Designing a nanobody against a bacterial chemoreceptor zinc-binding domain protein

The target is a bacterial chemoreceptor zinc-binding domain-containing protein, possibly just one domain of it: MWGSAMTLDFALARSKHLDWKRNLRYFLEGRLTLTEAQAISHKDCELGKWLYAEGLKKYRHLSNMSELEQTHVELHAIVRRVMQMKHAGDETGAKQEFSKLGPVSDRIIQLLKDVEQSYEQSRSPQ

The starting nanobody, numbered sequentially along its chain, is: QVQLQESGGGLVQPGGSLRLSCAASGRTSGIIVMSWFRQAPGKEREFVATALVSTGLTFYADSVQGRFTVSRDNAKNTVYLQMNSLKPEDTAVYYCAIDALDEDDRLVTYWGQGTQVTVSS

Modelled complex:
């Protein structure tokens, strides 16, 4: 039914994050798939834009939204460190930092699924 | 502003253990990532361990995996590095690093002054 607009929110948020992650790898290889701000700023990537413009305002009452926000900030802190190391010519350090992104990204996807499930449960009679 | 103070370094024999501490003070509410790095004489600074504040995930350099453990005490804003089975190649100055949000929500990295660890027979 058309009452699934909120489910579309979380599906779109996951899609935006996965697109960003894909583009980040190419960006770190020197391609112009993202701006620098989109890579290093938790507020300027597409997931961040949604989160701070709409997601937190709509869904702050649901469990795991605070953890989602914090985990997303953690992700961008890692990207910032990767870029600092690449700028300094430390490719070994940059690769080591880059390897942390996978587990954190997986956690973000899981948190978006958990929040969606909490939303669906809050709508169900139980 | 975050200030960092490392402690716990010293001289130890191969196979020994040390526990490093890094106490954060100042504006600590925005701390996101707590890490350990090290720099041996004539070498570049290298990653040792990271603890993520929100997720609790930890990461280790391959050279220390299984021997070093990073942990934290949020109440004291302190990160620890337990170093077991120490080897001469672990000799370095160990630095604490904190990534935190400042008052403008910008990510900033703060570094400690370092603590010397020497592993020698």
């Amino acid at each position: 039914m058309w009452g699934s607009a909120m489910t579309l929110d979380f599906a779109l948020a996951r899609s935006k994050h996965l697109d960003w992650k894909r583009n980040l790898r190419y960006f770190l290889e020197g391609r112009l798939t993202l701006t620098e701000a989109q890579a290093i700023s938790h507020k300027d990537c597409e997931l961040g834009k949604w989160l701070y413009a709409e997601g937190l305002k709509k869904y702050r009452h649901l469990s795991n939204m605070s953890e989602l926000e914090q985990t997303h900030v953690e992700l961008h802190a890692i990207v910032r460190r990767v870029m600092q190391m690449k700028h300094a010519g430390d490719e070994t350090g940059a690769k080591q930092e880059f390897s942390k992104l996978g587990p954190v990204s997986d956690r973000i996807i899981q948190l978006l699924k958990d929040v969606e499930q909490s939303y669906e449960q809050s709508r169900s009679p139980q | 502003q975050v200030q960092l103070q490392e402690s716990g370094g010293g001289l130890v024999q191969p196979g020994g253990s040390l526990r490093l501490s890094c106490a954060a003070s100042g504006r600590t509410s925005g701390i996101i990532v707590m890490s350990w790095f090290r720099q041996a004489p004539g070498k570049e600074r290298e990653f040792v361990a990271t603890a993520l504040v929100s997720t609790g995930l930890t990461f280790y350099a391959d050279s220390v995996q299984g021997r070093f453990t990073v942990s934290r005490d949020n109440a004291k804003n302190t990160v620890y590095l337990q170093m077991n089975s120490l080897k001469p190649e672990d000799t370095a100055v160990y630095y604490c690093a904190i990534d935190a949000l400042d008052e403008d929500d910008r990510l900033v990295t703060y570094w400690g002054q370092g603590t010397q660890v020497t592993v020698s027979s």

Every structure and outcome here is a computed prediction, and none is a laboratory measurement.

What does I32M/F59T do to the starting nanobody?

Prediction: It makes a much poorer predicted binder, with no reliable placement on the target. Beforehand, I32 in CDR1 rests against the target's V73 and E74, and F59 in CDR2 covers its K100 and P103. Methionine is floppier than isoleucine, and threonine offers little of an aromatic ring's surface, so either could be responsible. The start remains the running best.

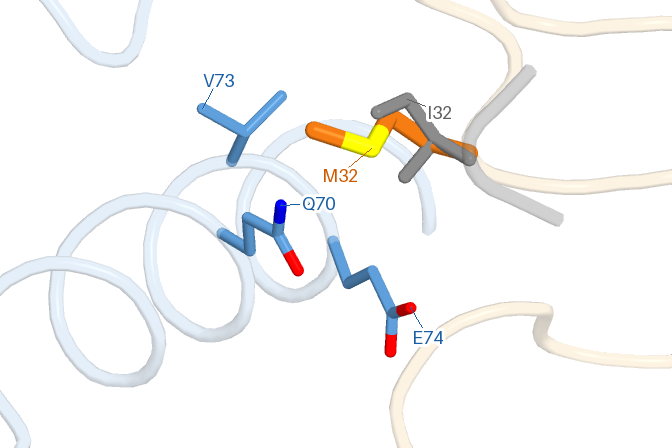
I32M near target Q70, V73 and E74, with the old side chain gray, the new one orange and target residues blue. Each close-up shows one of several predicted models, with close polar atoms joined by dashes; the text goes by what most predictions agree on, which may be fewer bonds.

How does S54G/L57A fare in CDR2?

Prediction: This is a far poorer predicted binder, and its position is uncertain. S54 lies against the target's Q70 and E74, with a backbone hydrogen bond to E74, while L57 touches target P103 and V104. Glycine may loosen the loop, and alanine removes most of a hydrophobic side chain. Neither change is kept.

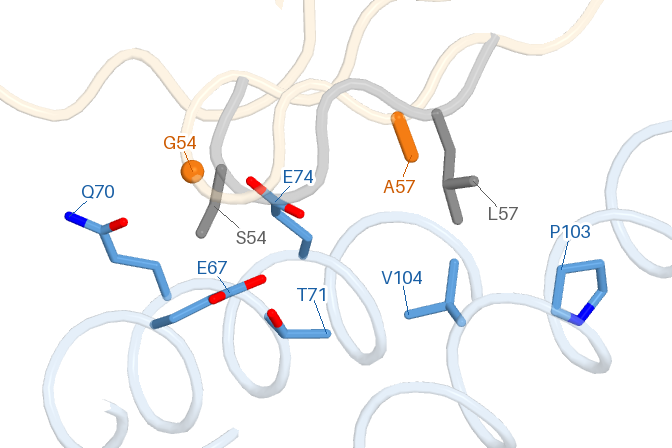
S54G/L57A with target Q70, E74, P103 and V104.

What about charges in the same loop, with S54R/F59E?

Prediction: The design is again a much poorer predicted binder, without a dependable pose. On paper, arginine complements the target's E74 and glutamate its K100. But arginine may be too long here, and glutamate gives up the ring that lies over target K100 and P103. The start stays.

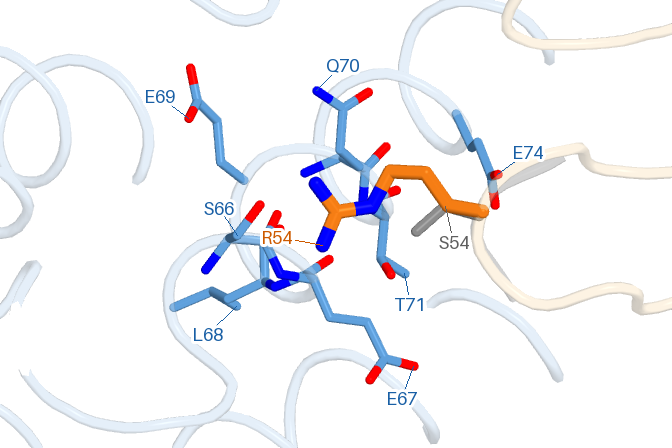
S54R laid onto the earlier pose, near target E67, Q70, T71 and E74.

Where does S54I/T109F land?

Prediction: It is about level with the start as a predicted binder. I54 keeps serine's contacts with target Q70 and E74, including the backbone hydrogen bond. In CDR3, position 109 trades a hydrogen bond to target R80 for contact with R81, and the nanobody's D99 now touches target A77. The changes may be neutral or may cancel, and neither is carried forward.

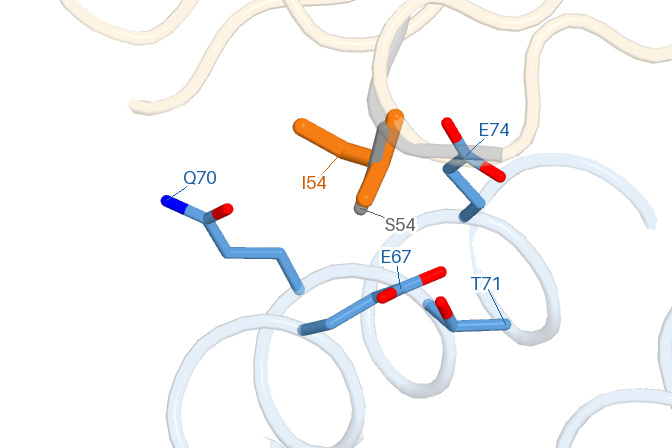
S54I beside target E67, Q70, T71 and E74.

What happens with I32L/D99G?

Prediction: A much poorer predicted binder results, with no clear docking position. D99 in CDR3 forms salt bridges with the target's R80 and R81, which glycine cannot replace. That is a plausible cause, although leucine also alters the shape presented to target V73 and E74. Both changes are dropped.

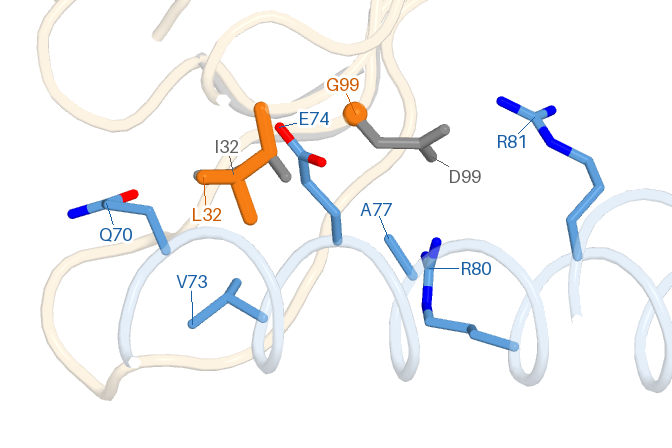
I32L/D99G laid onto the earlier pose, with target V73, E74, R80 and R81.

How does L52N/L107V compare?

Prediction: It is a far poorer predicted binder and cannot be placed with confidence. L52 in CDR2 sits against target E74 and I78. L107 in CDR3 meets target A77 and R80, and its backbone hydrogen-bonds to R80. Making one leucine polar and shortening the other could weaken both patches, so the cause is unresolved. The start is still the running best.

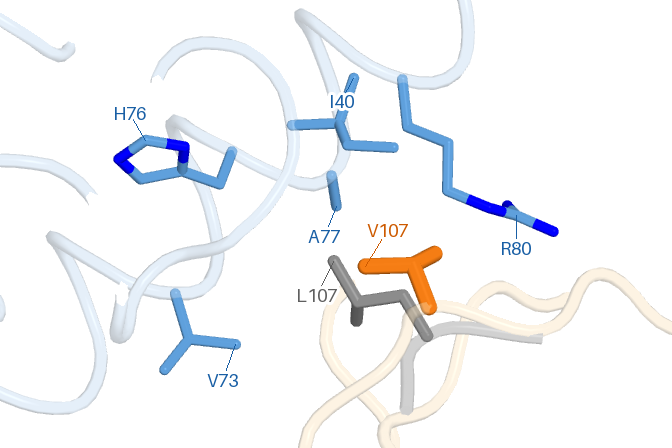
L107V laid onto the earlier pose, near target H76, A77 and R80.

What does L57N do by itself?

Prediction: This single change gives a much poorer predicted binder with no trustworthy pose, and is discarded. Asparagine is close to leucine in size, but the target's P103 and V104 have no polar side-chain groups for its amide to pair with. Together with the earlier design containing L57A, this suggests that position 57 needs a substantial hydrophobic side chain.

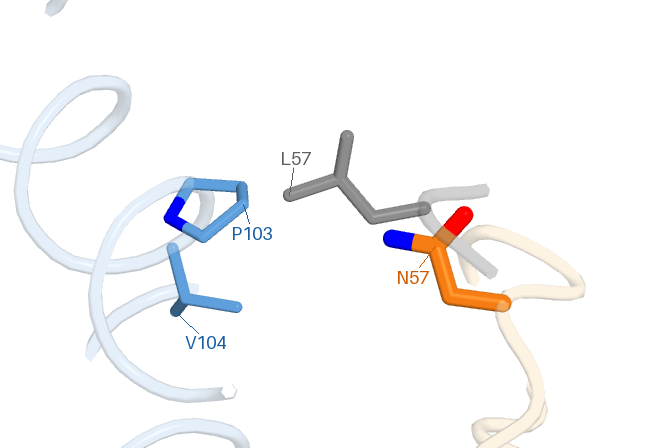
L57N facing target P103 and V104.

What comes of S54V/D104Y?

Prediction: The pair makes a better predicted binder and becomes the running best. V54 retains the contacts with target Q70 and E74 and adds T71. In CDR3, D104 has no consistent target contact, whereas Y104 grazes target K43. The backbone bond from the nanobody's L107 to target R80 disappears. Snugger packing by valine could explain the gain, but the tyrosine may contribute too.

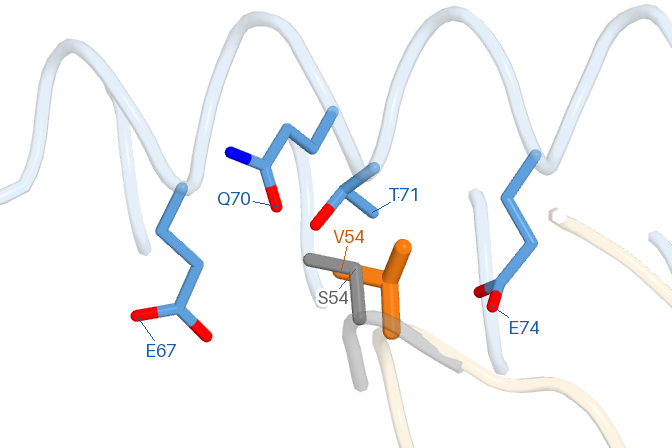
S54V beside target E67, Q70, T71 and E74.

How does L101E play out in CDR3?

Prediction: It is a poorer predicted binder than the running best, so leucine stays. Both side chains touch the target's V73. The nanobody's L107 regains its bond to target R80 and F59 gains contact with target P103, while D105 loses its packing against target K43. The contacts alone give no clear explanation, though a charge beside hydrophobic V73 may be costly.

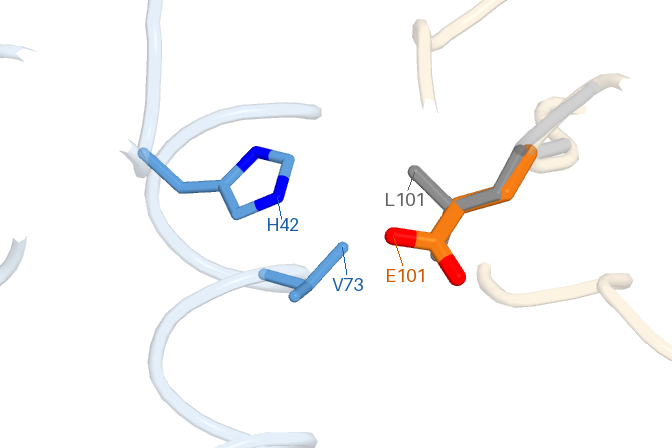
L101E with target H42 and V73.

What is the effect of D105G/L107R?

Prediction: The result is a much poorer predicted binder whose pose is unresolved. Glycine removes the salt bridge from D105 in CDR3 to target K43. Arginine replaces a leucine resting on target H76 and A77, and brings positive charge toward target R80. Either could hurt, and the running best is unchanged.

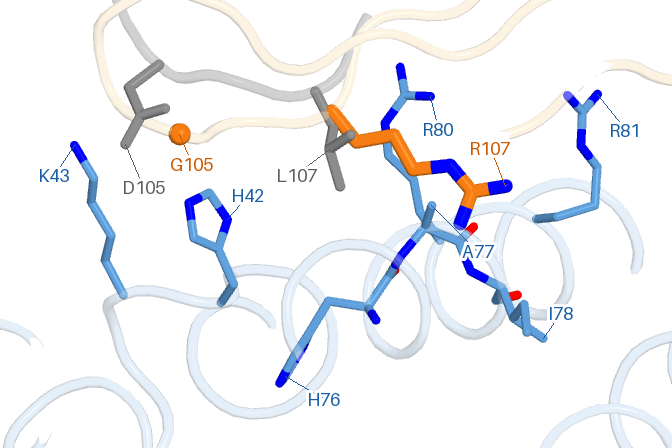
D105G/L107R laid onto the earlier pose, with target K43, H76, A77 and R80.

And Y104R/D105G?

Prediction: This is a better predicted binder, and both changes join V54 in the running best. R104 only brushes target K43, as tyrosine does. G105 gives up the salt bridge and just skims target H42 and K43, and V54 loses touch with target T71. These contacts do not explain the gain. The salt bridge is evidently dispensable here, which points to L107R as the likelier problem in the previous design.

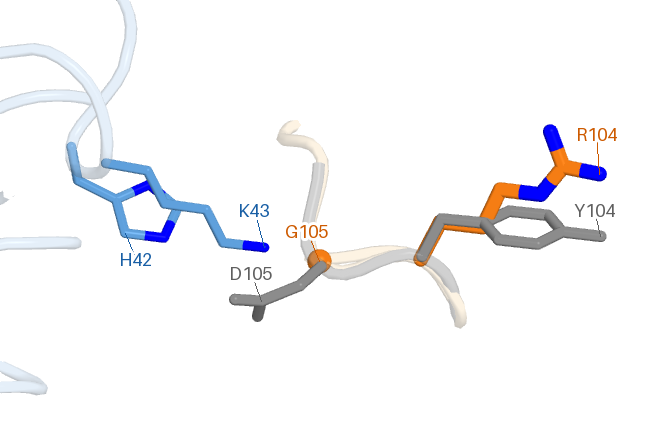
Y104R/D105G near target H42 and K43.

How does the nanobody respond to D99F/L107I?

Prediction: It becomes a far poorer predicted binder, lacking a credible pose, and neither change is kept. Phenylalanine cannot reproduce D99's salt bridges to target R80 and R81, and isoleucine moves the branch point of the side chain against target A77. Every design so far that alters position 99 or 107 fares badly, though always with a second change alongside.

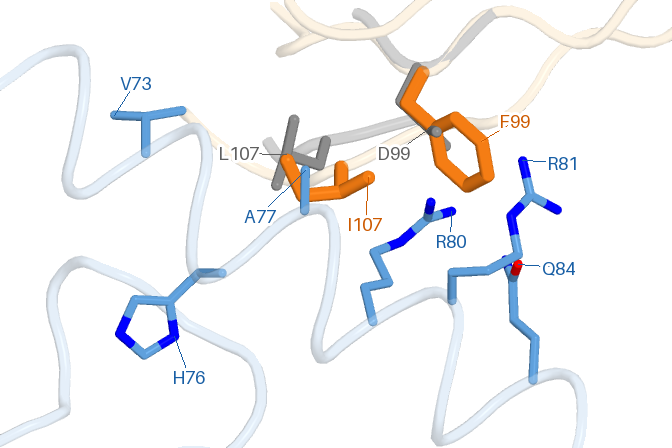
D99F/L107I laid onto the earlier pose, with target A77, R80 and R81.

What does one more carbon do, in V54I?

Prediction: The design is about as good a predicted binder as the running best. Isoleucine adds contact with target T71 while keeping Q70, E74 and the backbone hydrogen bond. The site seems to accept either branched side chain with little to gain from the extra bulk, and valine stays.

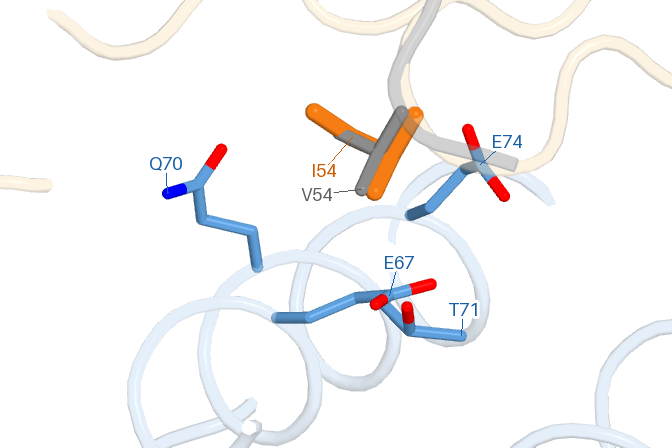
V54I beside target E67, Q70, T71 and E74.

What about two aromatics in CDR3, L101Y/V108W?

Prediction: Predicted binding is essentially unchanged. Y101 still touches target V73 and adds a hydrogen bond to its backbone, while W108, like valine, has only glancing contact with target R80. The nanobody's T55 and L57 pick up target R107 and V104 respectively, but I32 loses target V73. The contacts appear to be redistributed with no net benefit, and the pair is not kept.

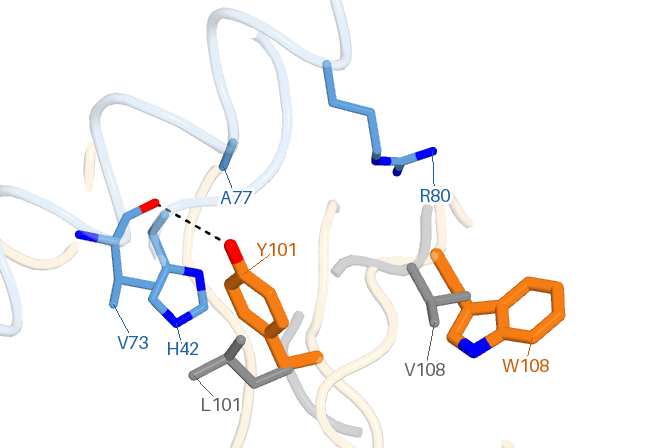
L101Y/V108W with target H42, V73, A77 and R80.

Where does V33A/R104Q leave things?

Prediction: It gives a poorer predicted binder, and the running best holds. V33 in CDR1 lightly touches target A77, R104 does the same with target K43, and neither replacement keeps a consistent contact. Such faint contacts explain little, so an effect on loop shape is also possible.

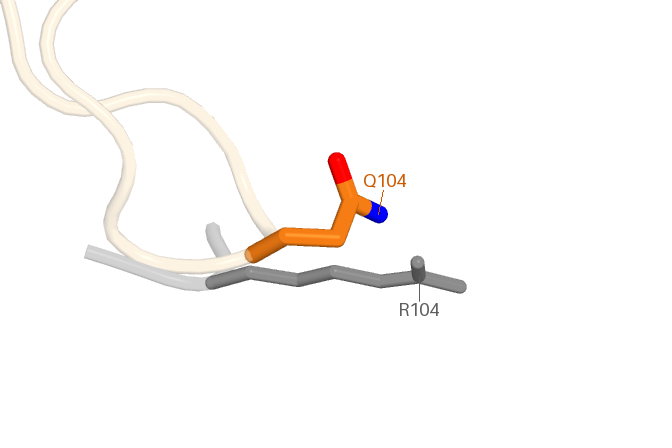
R104Q, with no target residue near enough to draw.

What does T109D do in CDR3?

Prediction: It makes a better predicted binder and is carried forward. Threonine offers a hydrogen bond to target R80, whereas aspartate forms salt bridges with both R80 and R81 and a hydrogen bond to Q84. The nanobody's L107 also gains contact with target H76. This change stands alone, and the likely reason for the gain is that the arginine pair can use a second acidic partner alongside D99.

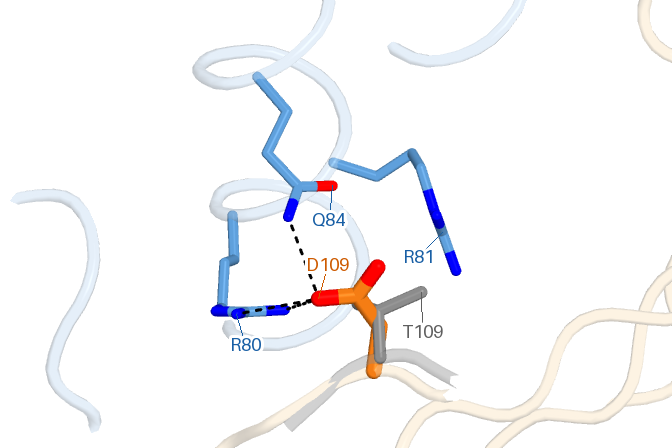
T109D with target R80, R81 and Q84.

The best design overall carries S54V/D104R/D105G/T109D. It is a far better predicted binder than the start, with a confidently modelled interface.

Its sequence is: QVQLQESGGGLVQPGGSLRLSCAASGRTSGIIVMSWFRQAPGKEREFVATALVVTGLTFYADSVQGRFTVSRDNAKNTVYLQMNSLKPEDTAVYYCAIDALDERGRLVDYWGQGTQVTVSS

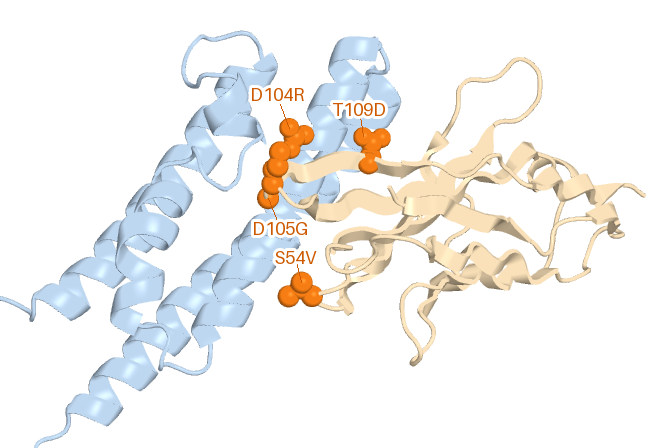
The final complex, with the target pale blue, the nanobody pale orange and side chains that differ from the start as orange spheres.

For this largely helical site, the predictions favor acidic side chains at nanobody positions 99 and 109, facing the target's R80 and R81. They also favor keeping CDR2 wrapped around target E74, which takes hydrogen bonds from the backbone of positions 53 to 55 and from the T55 side chain. Valine or isoleucine suits position 54.

Around these polar anchors, the predictions favor hydrophobic cover. The clearest case is the nanobody's L57 on target P103. Its I32 on V73 and E74, L52 on E74, F59 on K100 and P103, and L107 on H76 and A77 also look worth preserving, though each is changed only in pairs. Framework residues F37 and F47, which meet target M85 and Q96 with K100 respectively, are untested.

The predictions argue against a polar residue at nanobody position 57, an acid at 101 and, less directly, an arginine at 107 or loss of the acid at 99. They do not require a salt bridge to target K43, and added bulk or extra contacts alone do not reliably improve predicted binding.